Recognition of the tellurite resistance protein TerB by a nanobody

The nanobody covers a largely helical surface of TerB from Myxococcota, together with a loop near the start of the chain. Leucine, isoleucine, valine and phenylalanine side chains form a nonpolar patch there, with acidic and basic residues around it. All structures and binding effects described here are computed, and none has been measured.

Target sequence: MDRRRSIHVMANNNDSGLRPQEVEVFARGLWYLATIDGEAEAREQALIREFLDEANSDLKWEEVTRGDFAPIEAATVLETTFLRRIFMKVAVALVHADGVYTDNERTAIGEFADVFGMSNADFGVIEQEGKRVGLATE

Starting nanobody: QVQLVESGGGLVQPGRSLRLSCAASGYTIRGSIVAWYRQAPGKQRELVASIFFFGFTDYADSVKGRFTISRDNGKNTVYLQMNSLKPEDTAVYYCNVGGGKYWGQGTQVTVSS

The predicted pose of the binder on its target:
Amino acid sequence: MDRRRSIHVMANNNDSGLRPQEVEVFARGLWYLATIDGEAEAREQALIREFLDEANSDLKWEEVTRGDFAPIEAATVLETTFLRRIFMKVAVALVHADGVYTDNERTAIGEFADVFGMSNADFGVIEQEGKRVGLATE
Amino acid sequence: QVQLVESGGGLVQPGRSLRLSCAASGYTIRGSIVAWYRQAPGKQRELVASIFFFGFTDYADSVKGRFTISRDNGKNTVYLQMNSLKPEDTAVYYCNVGGGKYWGQGTQVTVSS
């Protein structure tokens, strides 16, 4: 265990509760969705950067934007229903950020739901809730 | 040192409301996954509500529409507003930050006529 160096989480740390690997998969999964129809919109890129800032991550943008991601990678890293639901809500809100929710985006979000083992009922609820919340709350 | 201080529990009649608070010190809740769990006697601890990035929330089906989680980053405090309380809501309620890393001592909520 690399943490054997006695590098423990310090008092006053403000980590998000996501491991670095989970933050990476979150950001890369959102990038996958943002680029499903070509170039990511400026608003979508900004939202992913805001996620990294809220997660207090030092993950470099080059790592986020690598083009070798697939939804199954999210399932191998986000191992709990809790984390999977968080991802799905953020993902649905991201694809609605520019006001256009395309068939390709819907299909890609469905791929995440499938690899997460989510029921159609759960997915339907999350889709409605994510649509209502919106990432641009100003 | 991280400390979480829960408060606001008590004995109330069915149909009434309570508001739980969890004040954090030594840990910044902004950007953290924060949750309320509860544990009834003889049962396993269960997730009740969570708040995470961008203020997204999630709720157990049993409390949807009745409970609301929120946070005040300026006070570094998380709240659980519990409305229309039922006897089955009786439990010790725990706040949790850092996605399960730090837990409070719990506050008792008892709903009984």
């Amino acid at each position: 265990m690399d943490r054997r160096r006695s590098i423990h989480v310090m008092a006053n740390n403000n980590d998000s509760g996501l491991r670095p690997q989970e933050v990476e998969v979150f950001a890369r999964g959102l990038w996958y969705l943002a680029t499903i129809d070509g170039e990511a919109e400026a608003r979508e890129q900004a939202l992913i950067r805001e996620f990294l800032d809220e997660a207090n991550s030092d993950l470099k943008w080059e790592e986020v934007t690598r083009g070798d991601f697939a939804p199954i990678e999210a399932a191998t890293v986000l191992e709990t229903t809790f984390l999977r639901r968080i991802f799905m809500k953020v993902a649905v809100a991201l694809v609605h950020a520019d006001g256009v929710y395309t068939d390709n985006e819907r299909t890609a979000i469905g791929e995440f739901a499938d690899v997460f083992g989510m029921s159609n009922a759960d997915f339907g609820v999350i889709e409605q809730e994510g649509k209502r919340v919106g990432l641009a709350t100003e | 040192q991280v400390q979480l201080v829960e408060s606001g529990g008590g004995l109330v009649q069915p149909g009434r409301s309570l508001r739980l608070s969890c004040a954090a010190s030594g840990y910044t809740i902004r950007g953290s996954i924060v949750a309320w769990y509860r544990q009834a006697p003889g049962k396993q601890r269960e997730l009740v509500a969570s708040i995470f990035f961008f203020g997204f929330t999630d709720y157990a089906d049993s409390v949807k529409g009745r409970f609301t989680i929120s946070r005040d980053n300026g006070k570094n405090t998380v709240y659980l507003q519990m409305n229309s309380l039922k006897p089955e809501d009786t439990a010790v309620y725990y706040c949790n930050v850092g996605g399960g890393k730090y837990w409070g001592q719990g506050t008792q909520v008892t709903v009984s006529s």

Residues are numbered sequentially along each chain, without an antibody numbering scheme. Each mutant carries one substitution in the nanobody and is compared with the parent, the best design up to that point.

Mutant 1. G99R alters CDR3, where the glycine only grazes target S16 and G17. Carrying G99R, the modelled complex appears more stable than the parent's. The arginine forms a salt bridge with target E22, hydrogen-bonds to the backbone of G17 and packs against L83, although nanobody L47 loses contact with target F82. The gain probably comes from a long side chain that reaches both polar and nonpolar partners. This mutant becomes the parent.

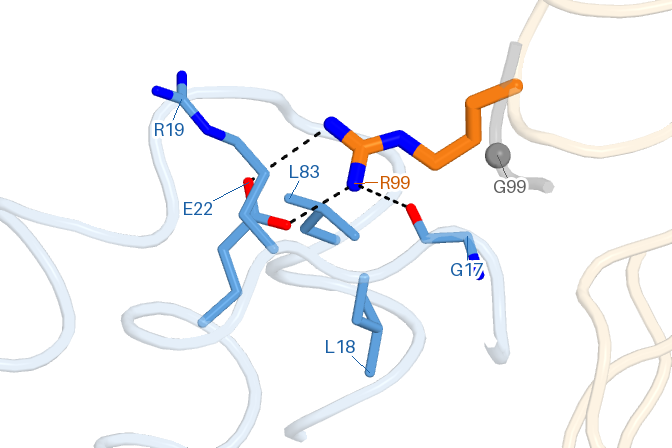
G99R with target G17, E22 and L83; in the close-ups, the old side chain is gray, the new one orange and the target's residues blue. Each close-up shows one of several predicted models, with close polar atoms joined by dashes; the text counts only contacts that most of the models share.

Mutant 2. D58Y replaces a CDR2 aspartate that forms salt bridges with target R85 and K89. For binding to the target, D58Y is predicted to be strongly detrimental. The tyrosine makes only a glancing contact with K89, and both bridges are gone. A bulky neutral ring seems a poor substitute for a short carboxylate at this basic site.

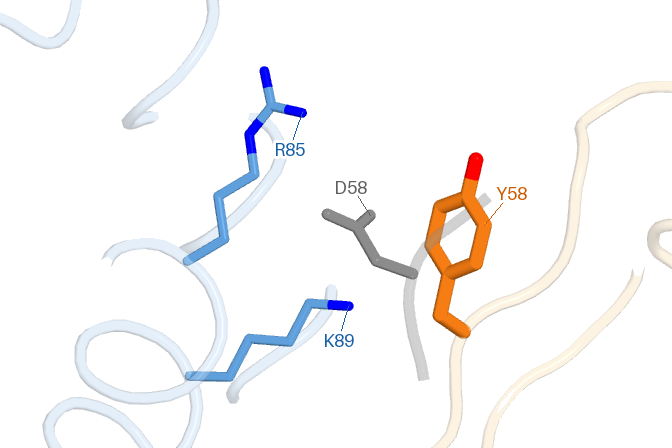
D58Y with target R85 and K89.

Mutant 3. T57S shortens a CDR2 residue whose backbone hydrogen-bonds to target K89. The computed verdict on T57S is essentially unchanged binding. Serine keeps that bond, while nanobody R99 comes near the like-charged target R19. Since the contact runs through the main chain, the threonine methyl group probably matters little. The parent is retained.

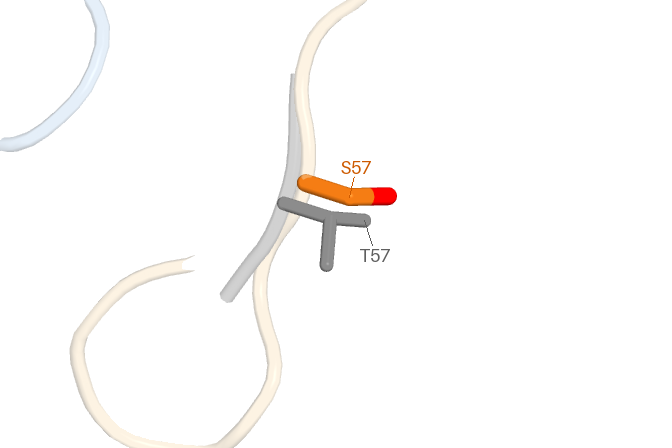
T57S, with no target residue near enough to be drawn.

Mutant 4. I33N falls in CDR1, where isoleucine packs against target L18 and F82 and shares a main-chain hydrogen bond with S16. With I33N, the predicted complex is far less stable than the parent's. Asparagine keeps the hydrogen bond and the F82 contact but loses L18, which nanobody F52 now touches. A polar amide presumably cannot reproduce the fit of isoleucine between two hydrophobic side chains.

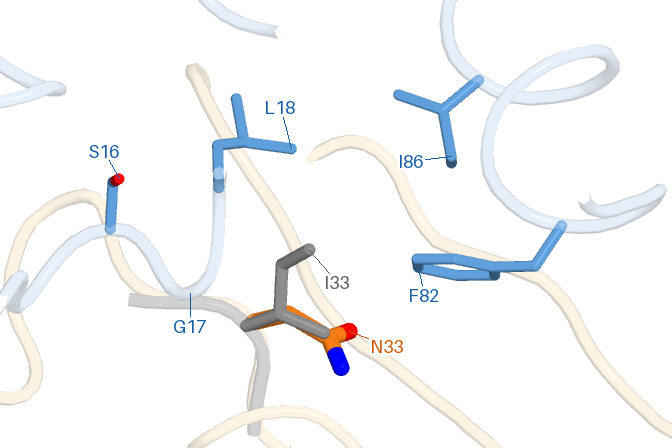
I33N with target S16, L18, F82 and I86.

Mutant 5. G31Y puts a ring on a CDR1 glycine that lightly brushes target S16 and E54. The predicted effect of G31Y on binding is detrimental. Tyrosine packs against target E54, but the backbone of nanobody F54 loses its hydrogen bond to that glutamate. The added bulk may disturb neighboring contacts that are worth more than the new one.

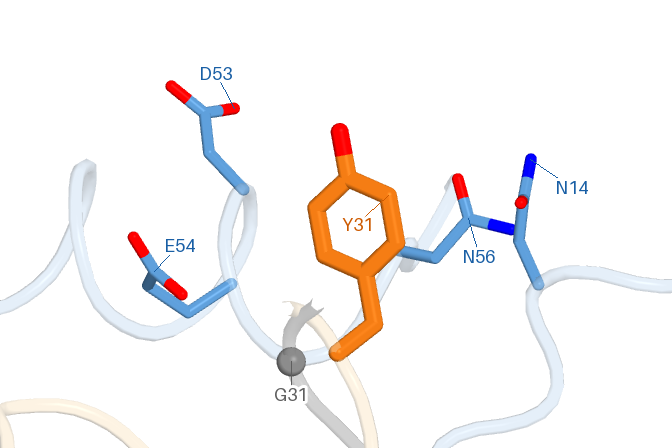
G31Y with target N14, D53, E54 and N56.

Mutant 6. S50K changes a CDR2 serine that rests against target F82. The verdict on S50K is reduced binding in the model. Lysine still touches F82 but finds no acidic partner; elsewhere, nanobody F52 gains contacts with target L18 and F26, and R99 approaches target R19. An unpaired charge beside the nonpolar ring is a plausible cost.

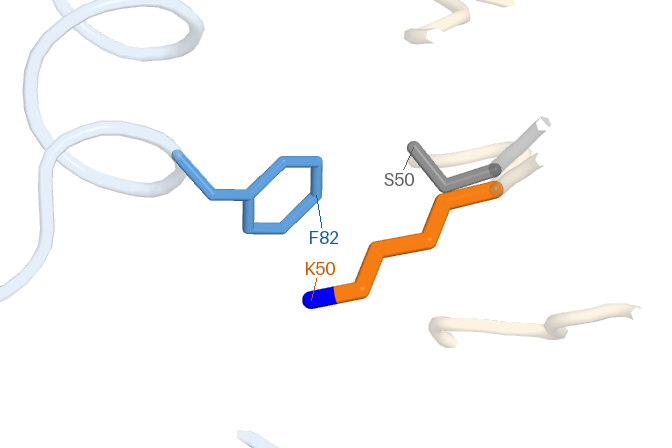
S50K with target F82.

Mutant 7. F54L replaces a CDR2 phenylalanine that packs against target E50, F51, E54, V90 and L135 and hydrogen-bonds through its backbone to E54. Carrying F54L, the complex is predicted to be more stable than the parent's. Leucine keeps that bond and the packing on target E50 and F51, gives up the other packing contacts and reaches target L47. Nanobody K64 also regains a salt bridge with target E129. A smaller side chain that remains hydrophobic may seat better here, and the substitution is carried forward.

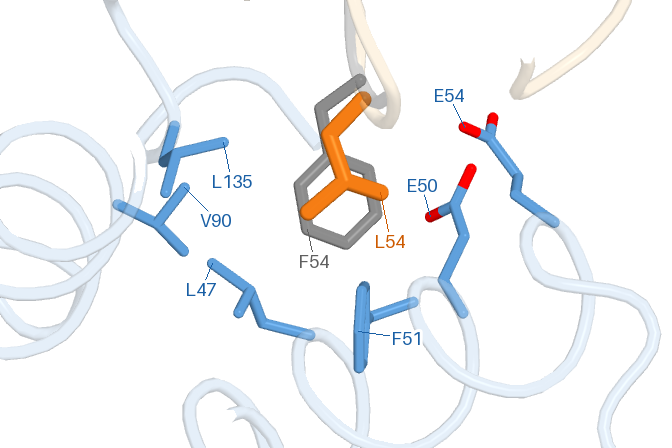
F54L with target L47, E50, F51, E54, V90 and L135.

Mutant 8. G replaces F at position 56 in CDR2 (F56G), removing a ring that lies against target K89, V90, A93 and V133. For binding, F56G is computed to be beneficial. Glycine makes no lasting contact, but its neighbors rearrange: nanobody F52 gains target K89 and V90, and I33 regains I86, while nanobody F53 loses F26, I86 and V90. Removing the ring may let the loop settle differently, though the contacts alone do not explain the net gain. This mutant is the new parent.

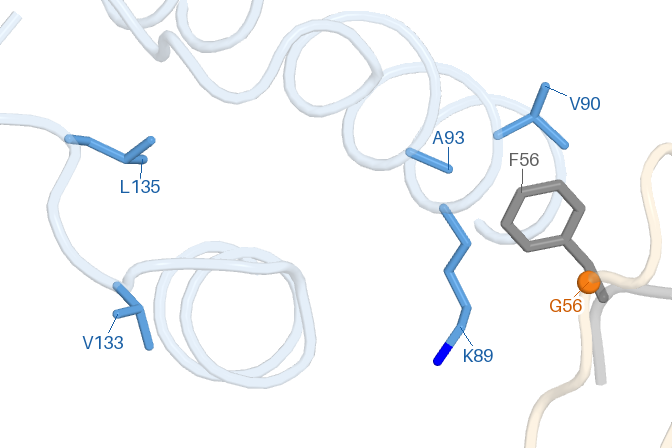
F56G with target K89, V90, A93, V133 and L135.

Mutant 9. I33F enlarges the CDR1 isoleucine, which now touches target L18, F82 and I86 and keeps its main-chain bond with S16. The predicted verdict on I33F is greatly reduced binding. Phenylalanine retains only the F82 contact. Nanobody S32 also loses target S16, and nanobody L47 and S50 lose F82. The ring is probably too large for the site and displaces the surrounding residues, so hydrophobicity alone does not suffice.

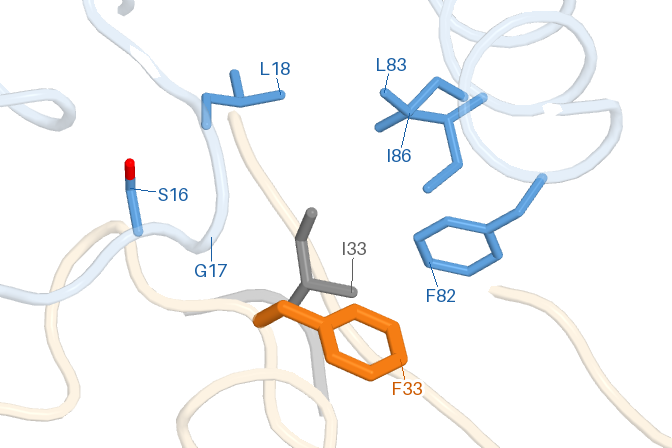
I33F with target S16, L18, F82 and I86.

Mutant 10. F53I exchanges a CDR2 ring that packs against target S16, L18, F51 and A55. Carrying I in this position, the modelled complex appears much less stable than the parent's. Isoleucine loses S16, keeps the other three and adds target E54. Nanobody Y27 and R99 pick up packing on the target loop, but S32, I33 and F52 lose target S16, I86 and V90, respectively. The flat ring may be needed to span loop and helix and to hold its neighbors in place.

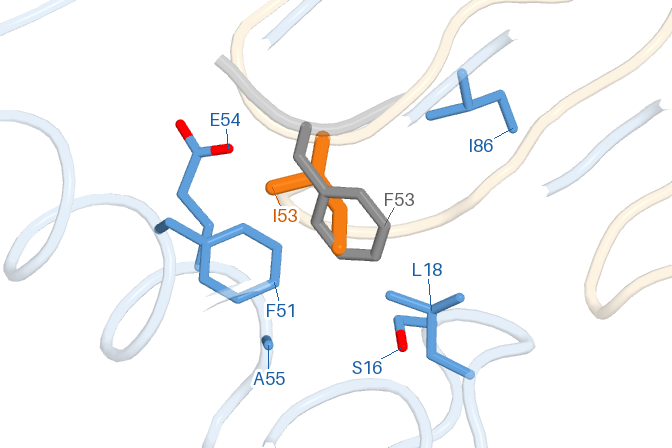
F53I with target S16, L18, F51, E54 and A55.

Mutant 11. D58E lengthens the CDR2 aspartate, which bridges target R85 and K89, packs on K89 and lies near the like-charged E129. For binding to the target, D58E is expected to be highly detrimental. Glutamate keeps both salt bridges and packs against target F82 and R85 instead of K89. These contacts do not account for so large a loss. Taken with D58Y, the result suggests that length matters here, and that keeping the charge is not enough.

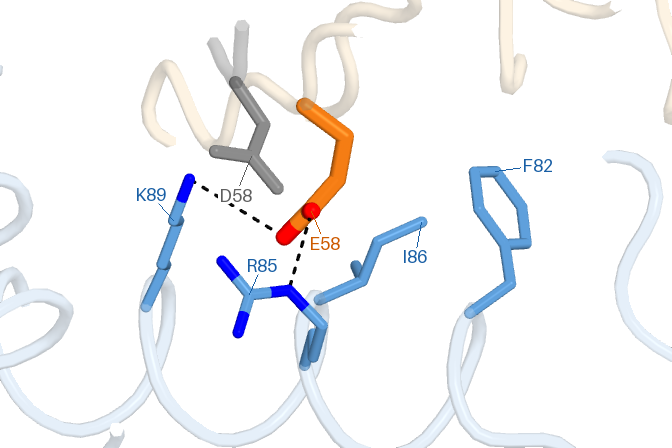
D58E with target F82, R85 and K89.

Mutant 12. F52E puts an acid in place of a CDR2 phenylalanine that rests on target I86, K89 and V90. The computed verdict on F52E is sharply reduced binding. The mutant cannot be placed reliably on the target, so no new contacts can be assigned. Burying a carboxylate against I86 and V90 probably costs more than the nearby lysine could repay.

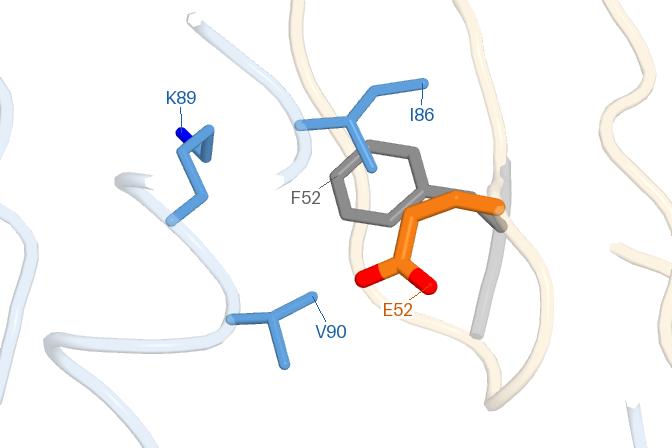
F52E, laid onto the parent's pose, with target I86, K89 and V90.

Mutant 13. I33V trims one carbon from the CDR1 residue that contacts target S16, L18, F82 and I86. With I33V, the complex is predicted to be less stable than the parent's. Valine preserves the main-chain bond and the packing on F82 and I86 but no longer reaches L18. The penalty is milder than with asparagine or phenylalanine, yet all three lose L18, which suggests that this contact depends on the shape of isoleucine.

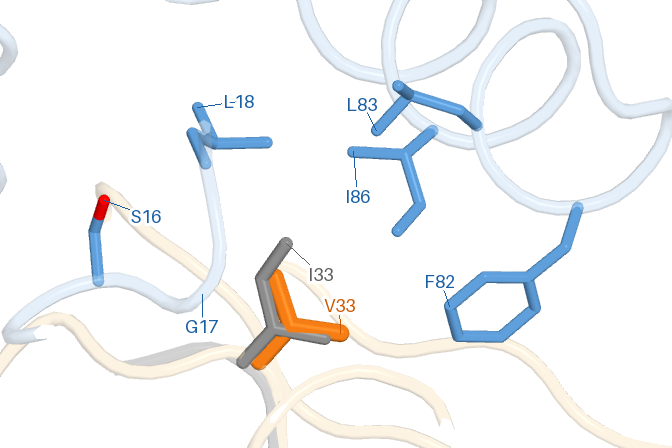
I33V with target S16, L18, F82 and I86.

Mutant 14. G31L adds an aliphatic side chain to the CDR1 glycine that skims target S16 and E54. In the model, G31L is strongly detrimental to binding. Leucine packs against target F51 and E54, while nanobody I33 loses target L18. As with tyrosine, new packing comes at the expense of an existing contact, implying little room at this position.

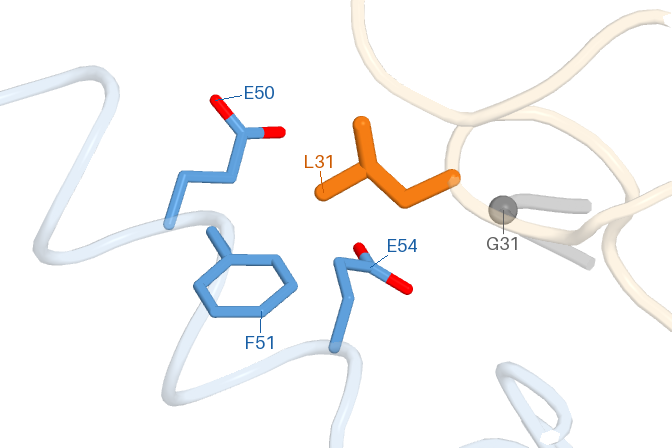
G31L with target E50, F51 and E54.

Mutant 15. S50D places an acid at the CDR2 serine beside target F82. The verdict on S50D is a large predicted loss of binding. Aspartate still touches F82, but nanobody R99 loses the contact it has with that ring in the parent. Charges of both signs fare poorly here, probably because each must shed water beside a nonpolar surface.

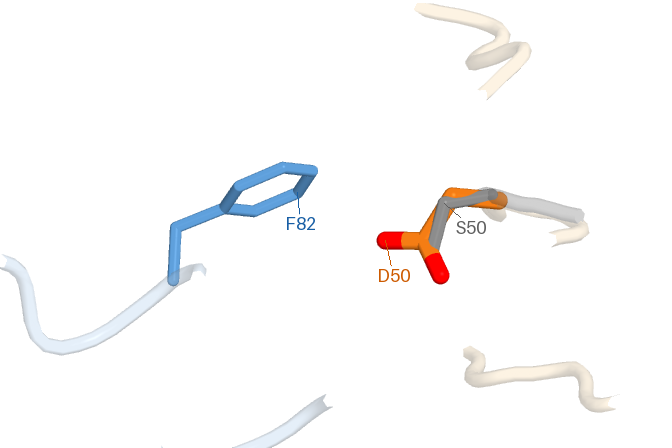
S50D with target F82.

Mutant 16. L54S replaces the CDR2 leucine that packs against target E50 and F51 and hydrogen-bonds through its backbone to target E54. Carrying L54S, the computed complex appears far less stable than the parent's. No dependable binding arrangement emerges. Serine could in principle keep the backbone bond, so the likely cause is lost nonpolar packing: the site accepts a reduction from phenylalanine to leucine, but not to a small polar group.

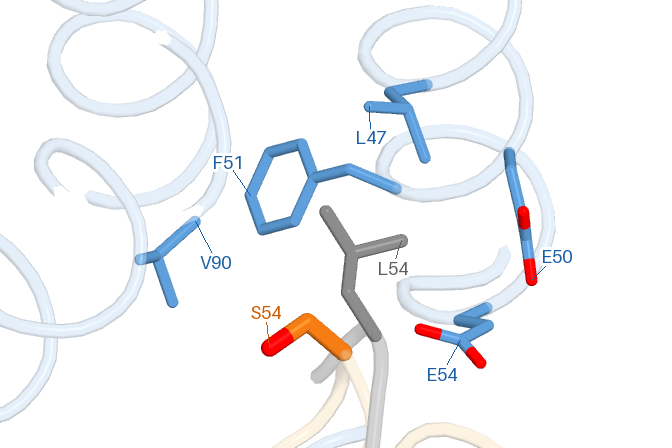
L54S, laid onto the parent's pose, with target L47, E50, F51, E54 and V90.

The best design overall is mutant 8, which combines G99R, F54L and F56G. It is predicted to bind far better than the starting nanobody, and its interface is modelled with confidence.

Final nanobody: QVQLVESGGGLVQPGRSLRLSCAASGYTIRGSIVAWYRQAPGKQRELVASIFFLGGTDYADSVKGRFTISRDNGKNTVYLQMNSLKPEDTAVYYCNVGRGKYWGQGTQVTVSS

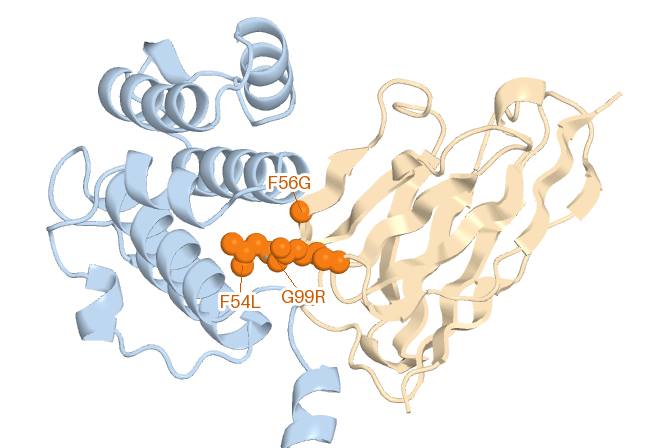
The whole final complex, with the target pale blue, the nanobody pale orange and the side chains that differ from the start as orange spheres.

Against this surface of TerB, the predictions favor a closely fitted hydrophobic core. In the nanobody, that means isoleucine at 33 for target L18, F82 and I86; phenylalanine at 52 for I86, K89 and V90; phenylalanine at 53 for S16, L18, F51 and A55; and leucine at 54 for target E50 and F51. Around the core, they favor arginine at 99 to reach target E22 and the G17 backbone, and the short aspartate at 58 to pair with R85 and K89.

Other nanobody positions do best when small: glycine at 31 and 56, and neutral serine at 50. Position 57, which contacts the target through its backbone, accepts threonine or serine. The predictions disfavor polar or charged side chains in the core, either charge at 50, bulk at 31, and even conservative changes of length at 33 and 58.